The target is an RNA polymerase sigma factor from Cytophagia.

Target sequence: MTDELLMEAVKNGDLQQVSALFERYNKRIFNFLARMTMDRALAEDLTQNVFLRIIKYRNSYKEGARFQSWIYQVARNVFSDHYQVHKNKFSDFVDIEKVSDHLQDSEENETIHEQEKLLQKSMSLLSEEQRELLILTRFQHMKYEEVAVIMDTTVANIKVKVHRAILKLREHYFELEKI

Starting minibinder sequence: MEDPQELLEKIFSFIQKEEFTREDVESLIRQVKELKRKGASTEIIILLDIAIKLLIEILEEREQ

This is the structural model for those sequences.
Amino acid sequence: MTDELLMEAVKNGDLQQVSALFERYNKRIFNFLARMTMDRALAEDLTQNVFLRIIKYRNSYKEGARFQSWIYQVARNVFSDHYQVHKNKFSDFVDIEKVSDHLQDSEENETIHEQEKLLQKSMSLLSEEQRELLILTRFQHMKYEEVAVIMDTTVANIKVKVHRAILKLREHYFELEKI
Amino acid sequence: MEDPQELLEKIFSFIQKEEFTREDVESLIRQVKELKRKGASTEIIILLDIAIKLLIEILEEREQ
Repeated sequence: MTDELLMEAVKNGDLQQVSALFERYNKRIFNFLARMTMDRALAEDLTQNVFLRIIKYRNSYKEGARFQSWIYQVARNVFSDHYQVHKNKFSDFVDIEKVSDHLQDSEENETIHEQEKLLQKSMSLLSEEQRELLILTRFQHMKYEEVAVIMDTTVANIKVKVHRAILKLREHYFELEKI
Repeated sequence: MEDPQELLEKIFSFIQKEEFTREDVESLIRQVKELKRKGASTEIIILLDIAIKLLIEILEEREQ
């Protein structure tokens, strides 16, 4: 069954179909929120809130809309609501240890491990909007058309902003590499 | 031992019908906590937590 058919069943009262949508999207939503917050425990809580809202506000899902676009819109709203309440605490402190803990250590090629750490630190220096754009397009591999729907903007605007975000990321990366 | 899937179905039924009491919710909370102590599958436990949180929200809104 497609995601859209499952969500229509949820709207019609077959709430057990949420289990299939949770299986399909749980890790993707968690990874999106973990990269946005740089805090895995918070990302777990926010992911639960995403699925709670899917059930609670199931009637706001519009027939014909792509479910993937809708669940990412819900995730953005969950993040934004939390960020607005805790704005000063989060924005005042970028936790370097949380960024480092995001980089998994296991096997090593020392060069690859250092590059991953530099990339994560460089991402943490981007604005929230630029980080979100790169997470959606580069880490989640979404097409620009879908990202434009999720972010309520045009494909042309997405193209320009992604280009600028990549340039800014490279700037941060090369500056950190010199240290 | 309670079947986690049957418990989830019961919670979803309450959410859908909205015919439940505070005592029903408290009983479900205890049953979910017991499943967590016994080490049930992480995925089903997460869904149970989500469903219970929603049921609690419904109960609290009705009491406002």

Every structure and every verdict on binding here comes from computation, not from experiment.

What does I50Q, in the binder's third helix, do?

It makes a far poorer predicted binder, and the starting design remains the incumbent. I50 nestles against the target's Q48, F51 and L52, whereas the glutamine candidate cannot be placed reliably. The likely cost is putting a polar amide into a largely hydrophobic patch.

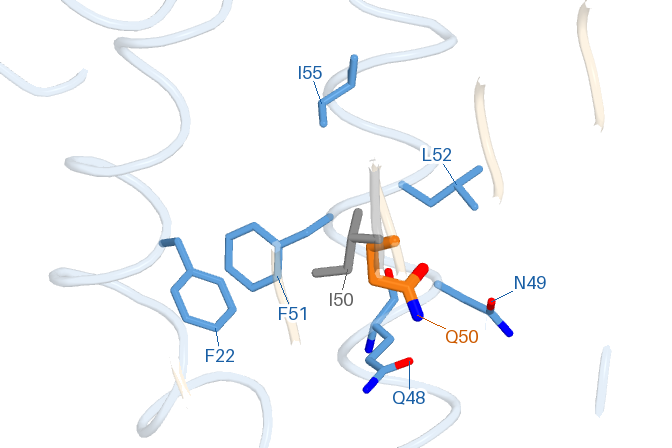
I50Q overlaid on the earlier pose, with the old side chain gray, the new one orange and target residues, including Q48, F51 and L52, blue. Each close-up shows one of several predicted models, with close polar atoms joined by dashes; the description keeps to bonds found in a majority of the models.

How does I50Y fare alongside E9Y in the first helix?

This candidate scores far below the incumbent and has no dependable binding position. Tyrosine may be too bulky or polar for the spot isoleucine fills beside the target's F51 and L52. However, E9, which rests against the target's Q16, changes too, so the blame cannot be divided.

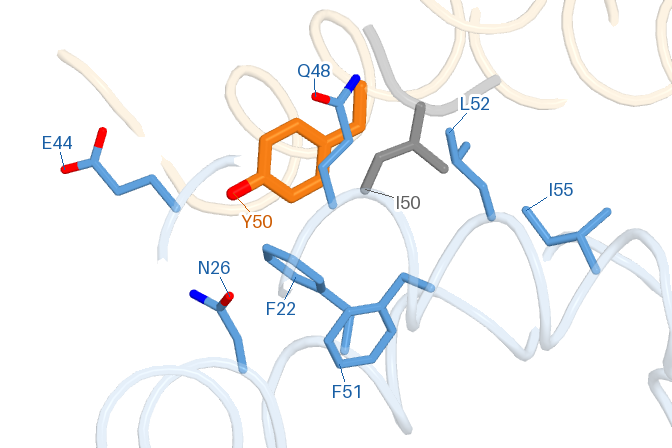
I50Y among target residues including F22, Q48, F51 and L52.

What happens when E9S is paired with K53L?

Predicted affinity falls steeply, and neither edit is kept. In the incumbent, E9 touches the target's Q16, and K53, in the third helix, hydrogen-bonds to the target's Q48. Leucine's side chain cannot form that bond, which may help explain why no convincing complex emerges.

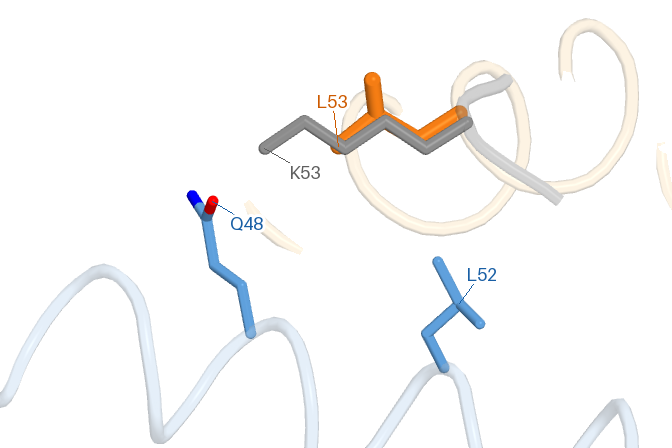
K53L beside the target's Q48 and L52.

What about shortening a first-helix side chain with Q16N?

The edit is predicted to boost binding, and this candidate becomes the incumbent. The binder's N16 preserves glutamine's contact and hydrogen bond with the backbone of the target's G13, and also meets the target's L15. The shorter amide seems to allow a closer fit with the same polar chemistry.

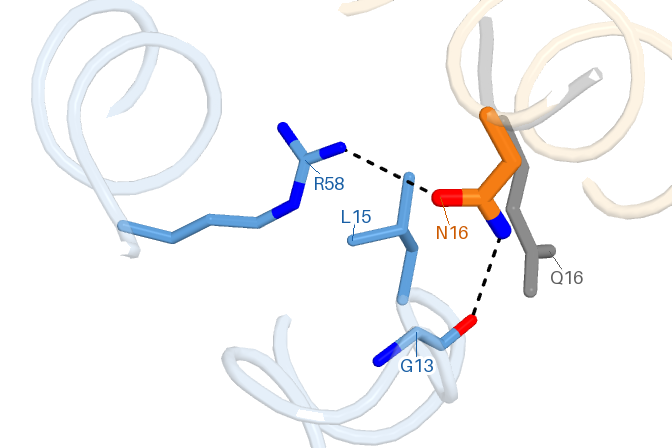
The binder's Q16N near the target's G13, L15 and R58.

How does the binder respond to F12D with L54S?

It becomes a much poorer predicted binder, so both edits are dropped. F12, in the first helix, lies against the target's L15 and Q16, while L54, in the third, covers the target's L52, I55 and K56. Small polar replacements probably strip away hydrophobic packing, although the candidate's placement is too uncertain to show this.

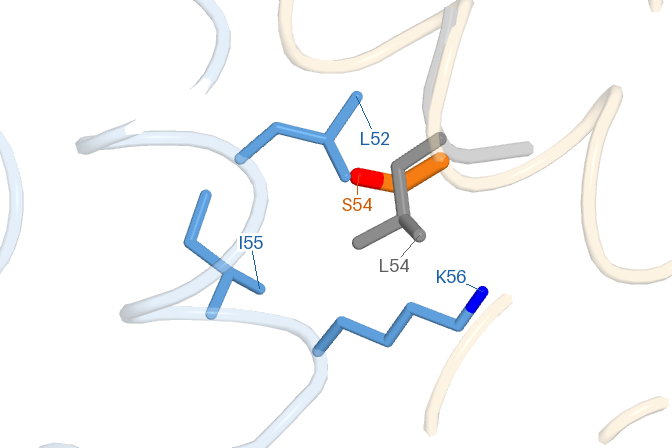
L54S overlaid on the earlier pose, with the target's L52, I55 and K56.

Does I46L, in the third helix, make a difference?

Predicted binding is essentially unchanged, and the incumbent stays. Isoleucine and leucine both lean on the target's F22, suggesting that this contact is not sensitive to where the side chain branches.

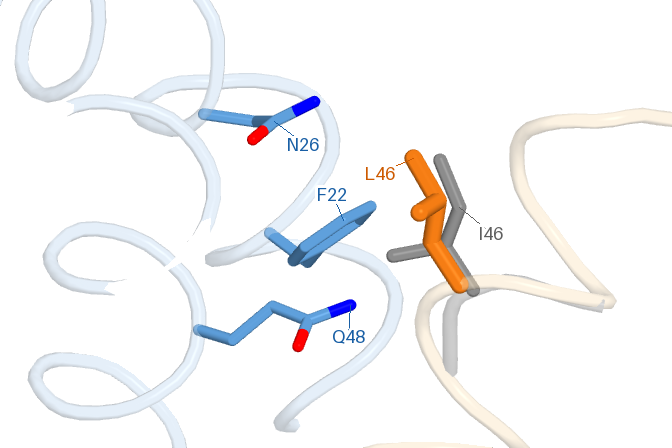
I46L with the target's F22, N26 and Q48.

What comes of two third-helix edits together, D49I and K53R?

Predicted affinity rises sharply, and both are carried forward. D49 has no consistent partner, and I49 only grazes the target's Q48. K53, which in the incumbent hydrogen-bonds to the target's N49 and touches L52, gives way to an arginine that forms a salt bridge with the target's D45 and hydrogen bonds with Q48 and N49. The binder's N16 loses its packing against G13. Arginine's broad bonding group could explain the gain, but so could removing an acid from position 49.

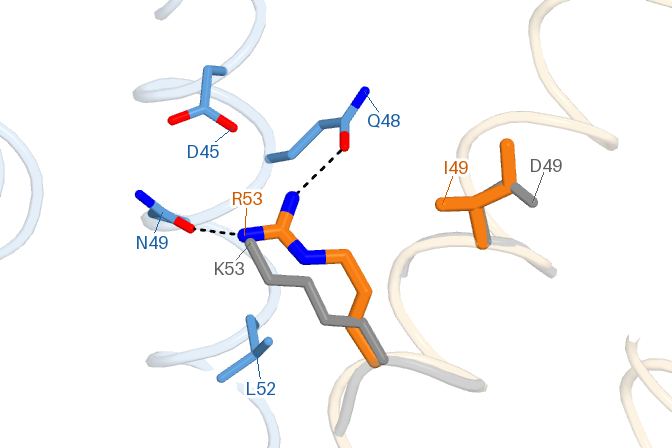
K53R and D49I with the target's D45, Q48, N49 and L52.

What if I46T is combined with the reversal R53K?

The candidate scores about level with the incumbent and is not adopted. T46 keeps isoleucine's contact with the target's F22 and adds Q48. K53 still hydrogen-bonds to Q48 but lacks arginine's links to D45 and N49. Either those links matter little or the threonine makes up for them.

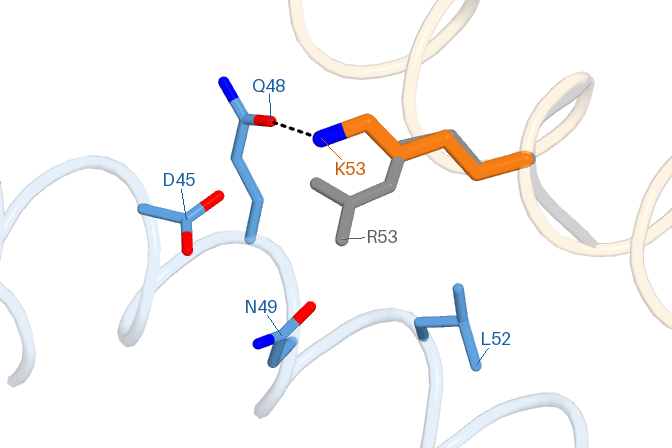
R53K facing the target's D45, Q48, N49 and L52.

What is the effect of F12L on its own?

It is predicted to diminish binding, so F12 stays. Phenylalanine spans the target's L15 and Q16, while leucine reaches only L15. A new hydrogen bond from the binder's N16 to the target's R58 apparently does not compensate. The ring's broad surface seems to matter beyond simple hydrophobicity.

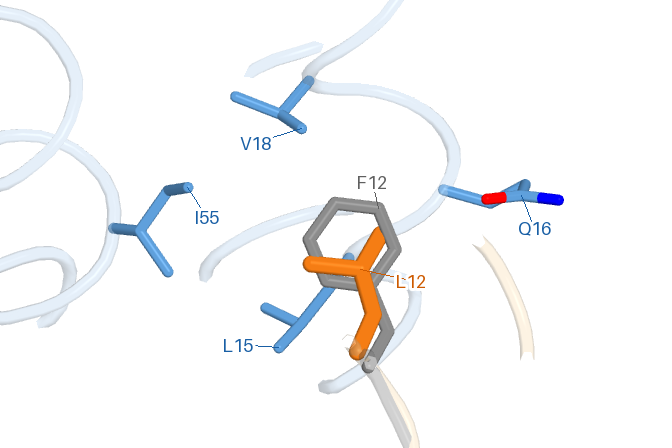
F12L with the target's L15, Q16, V18 and I55.

Where do E9H and R53F leave the design?

They leave it scoring far below the incumbent, without a trustworthy arrangement on the target. Phenylalanine cannot reproduce arginine's polar bonds to the target's D45, Q48 and N49, which is a plausible cause. Histidine may also disturb the contact that E9 makes with the target's Q16.

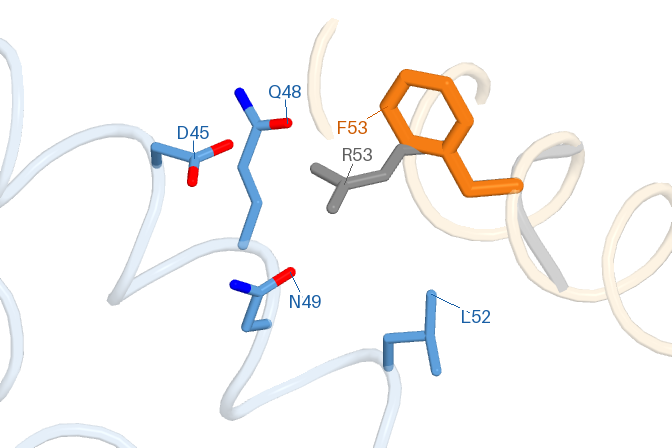
R53F overlaid on the earlier pose, with the target's D45, Q48, N49 and L52.

And the hydrophobic exchanges F12I and L54M?

Together they are predicted to diminish binding greatly, and the incumbent stands. Isoleucine removes the ring lying against the target's L15 and Q16, and methionine puts a more flexible chain where leucine meets the target's L52, I55 and K56. Shape may matter at either site, but the modelled complex is too doubtful to say which.

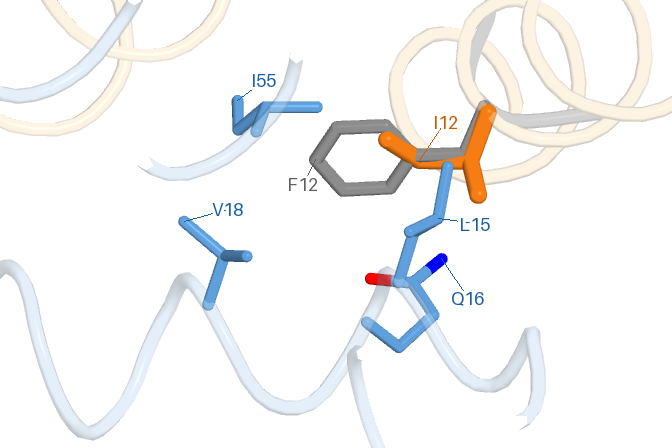
F12I overlaid on the earlier pose, with the target's L15, Q16, V18 and I55.

How does I46T do when its partner is T42K?

This candidate is a better predicted binder and takes over as the incumbent. Early in the third helix, T42 has no lasting target contact, whereas K42 forms a salt bridge with the target's E44. T46 again touches the target's Q48 as well as F22. The charge pair is an appealing explanation, though neither edit is tested alone.

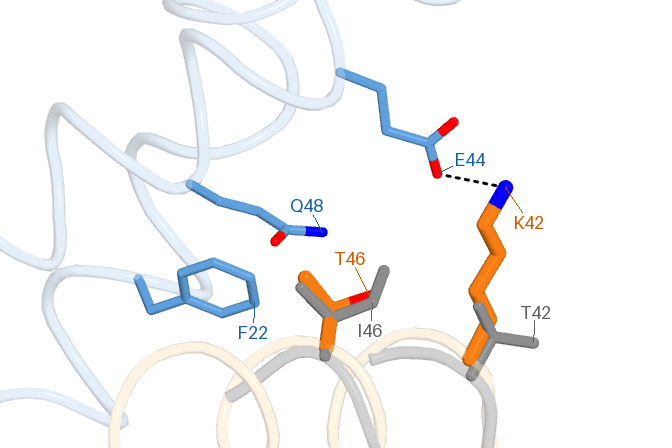
I46T and T42K with the target's F22, E44 and Q48.

What follows from trimming two side chains with E43D and I49V?

Predicted affinity holds about steady, and the incumbent is retained. The binder's position 43 still meets the target's F22, and position 49 still just brushes Q48. Each edit preserves the residue's chemical character, and in this pose the extra length appears to add little.

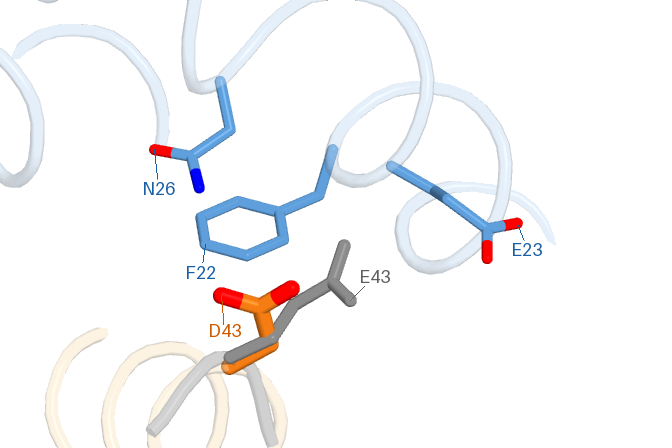
E43D near the target's F22, E23 and N26.

What does E43M do at that third-helix site?

It scores above the incumbent and replaces it. Glutamate contacts the target's F22, while methionine lies along both F22 and E23. An uncharged, hydrophobic chain plausibly suits an aromatic ring with an acidic neighbour better than glutamate or aspartate does. The binder also shifts, bringing R22 and V25 of its second helix against the target's F93, and I29 against the target's I96. Some of the gain may come from this wider interface.

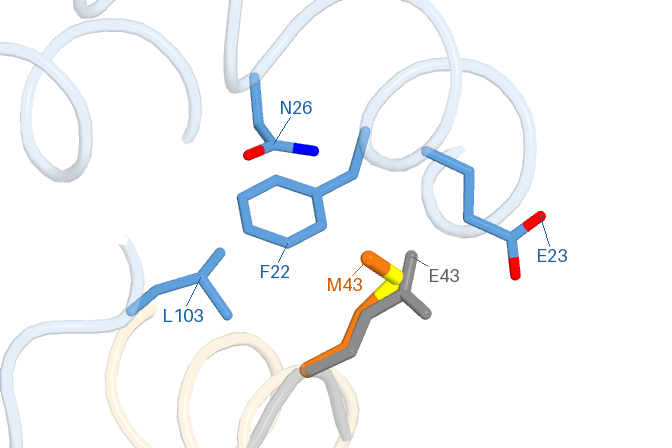
E43M, with the old binder overlaid on the new pose, beside the target's F22, E23, N26 and L103.

How do N16D and M43F perform as a pair?

Predicted affinity falls a long way, and both are discarded. D16 trades asparagine's contacts with the target's G13 and L15 for a salt bridge to R58, while F43 touches the target's F22 and E23 as methionine does. Elsewhere the binder's I56 gains the target's I96, but its K36, I49 and E57 lose their respective contacts with D101, S100 and F90. These scattered losses suggest a less favorable seating, which either edit could cause.

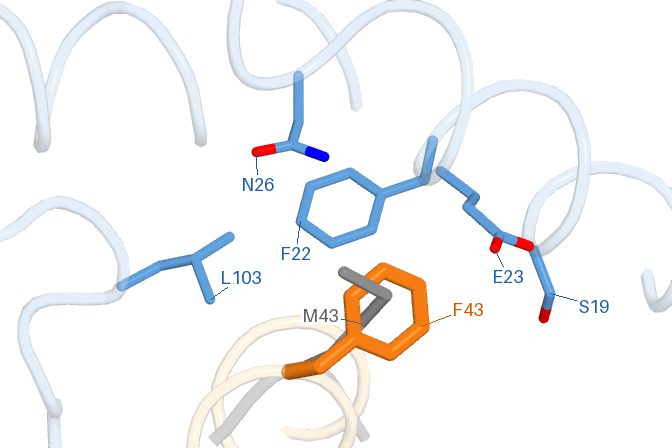
M43F among target residues including S19, F22 and E23.

What does E9S do by itself?

Predicted binding hardly moves, so the incumbent keeps E9. Serine hydrogen-bonds to the target's Q16 where glutamate simply rests against it, and the binder's E57 loses touch with the target's F90. This tolerance points to K53L as the likelier cause of the earlier drop with E9S, although the surrounding design has since changed.

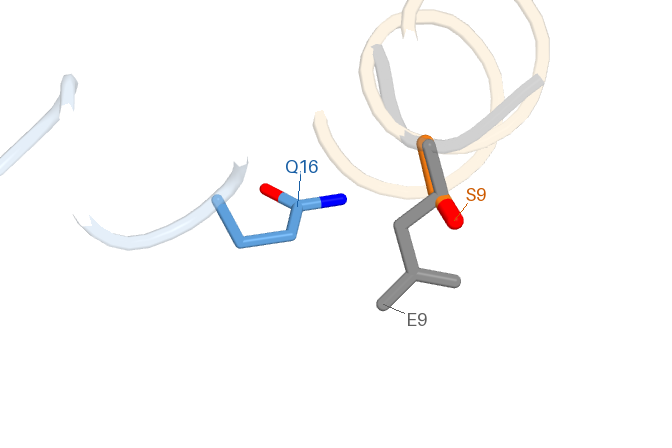
E9S next to the target's Q16.

What happens when L47E and R53E put acids in the third helix?

The result is a far poorer predicted binder with no credible docking position, and the incumbent stays. L47 sits against the target's S19 and F22, where burying a charge is probably costly. R53 hydrogen-bonds to the target's Q48, and glutamate there might be repelled by the nearby D45. Either edit could account for the drop.

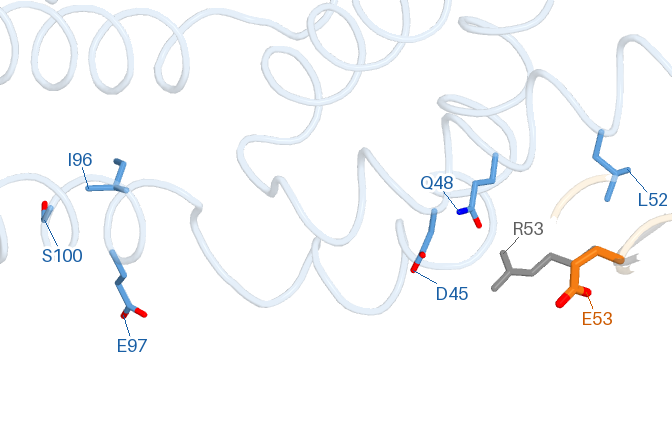
R53E with target residues including D45, Q48 and E97.

How does I49V fare in company with E57D?

The candidate scores below the incumbent and is set aside. In the shifted pose I49 contacts the target's I96, V99 and S100, all of which valine retains. D57 keeps glutamate's salt bridge to the target's K56 and its contact with F90 but no longer reaches L52, and the binder's K42 loses a salt bridge to the target's D105. Shorter reach at 57 may be responsible, but valine cannot be cleared, since its earlier neutral showing comes from a different pose and pairing.

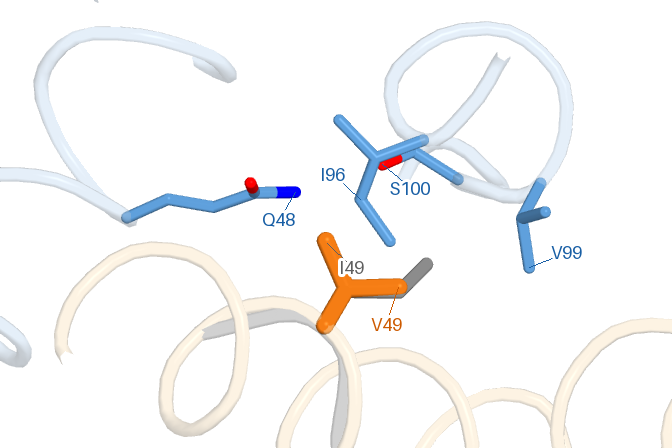
I49V with the target's Q48, I96, V99 and S100.

Which design comes out best overall?

It is the incumbent carrying Q16N, T42K, E43M, I46T, D49I and K53R, a far better predicted binder than the starting design, with a confidently modelled interface.

Final sequence: MEDPQELLEKIFSFINKEEFTREDVESLIRQVKELKRKGASKMIITLLIIAIRLLIEILEEREQ

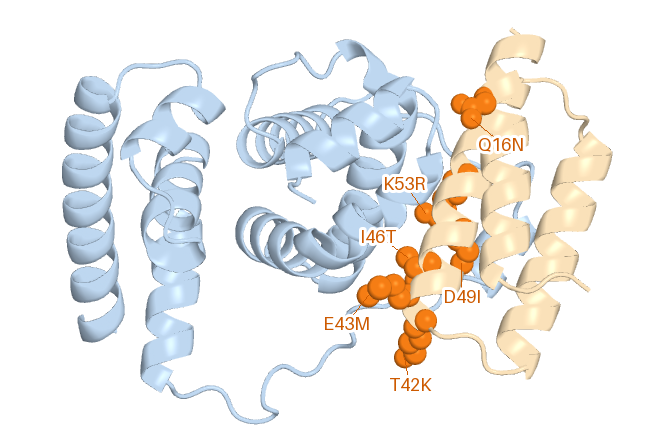
The whole final complex, with the target pale blue, the binder pale orange and the side chains that differ from the start as orange spheres.

What, then, does this target want from a binder?

The predictions favor a hydrophobic face on the binder's third helix, with L47, I50 and L54 covering the target's F22, F51, L52 and I55. Beside it, methionine is preferred to an acid at binder position 43, while position 46 accepts isoleucine, leucine or threonine. On the first helix, they favor phenylalanine at 12 against the target's L15 and Q16, and asparagine at 16 to bond with the backbone of G13. Position 9 takes glutamate or serine about equally well.

Around that core, the favored design has long charged side chains: R53 bonds to the target's Q48, K42 pairs with a target acid, and E57 and E61 pair with the target's K56. Lysine may also serve at 53. The binder's V25, I29, I49 and I56 cover a further hydrophobic surface formed by the target's F90, F93, I96 and V99, though their separate contributions are untested.

The clearest things to avoid are glutamine at 50 and leucine at 12, each of which lowers predicted affinity alone. Paired edits also argue, less directly, against tyrosine at 50, acids at 12, 16 or 47, hydrophobic or acidic residues at 53, phenylalanine at 43, replacing L54 and shortening E57.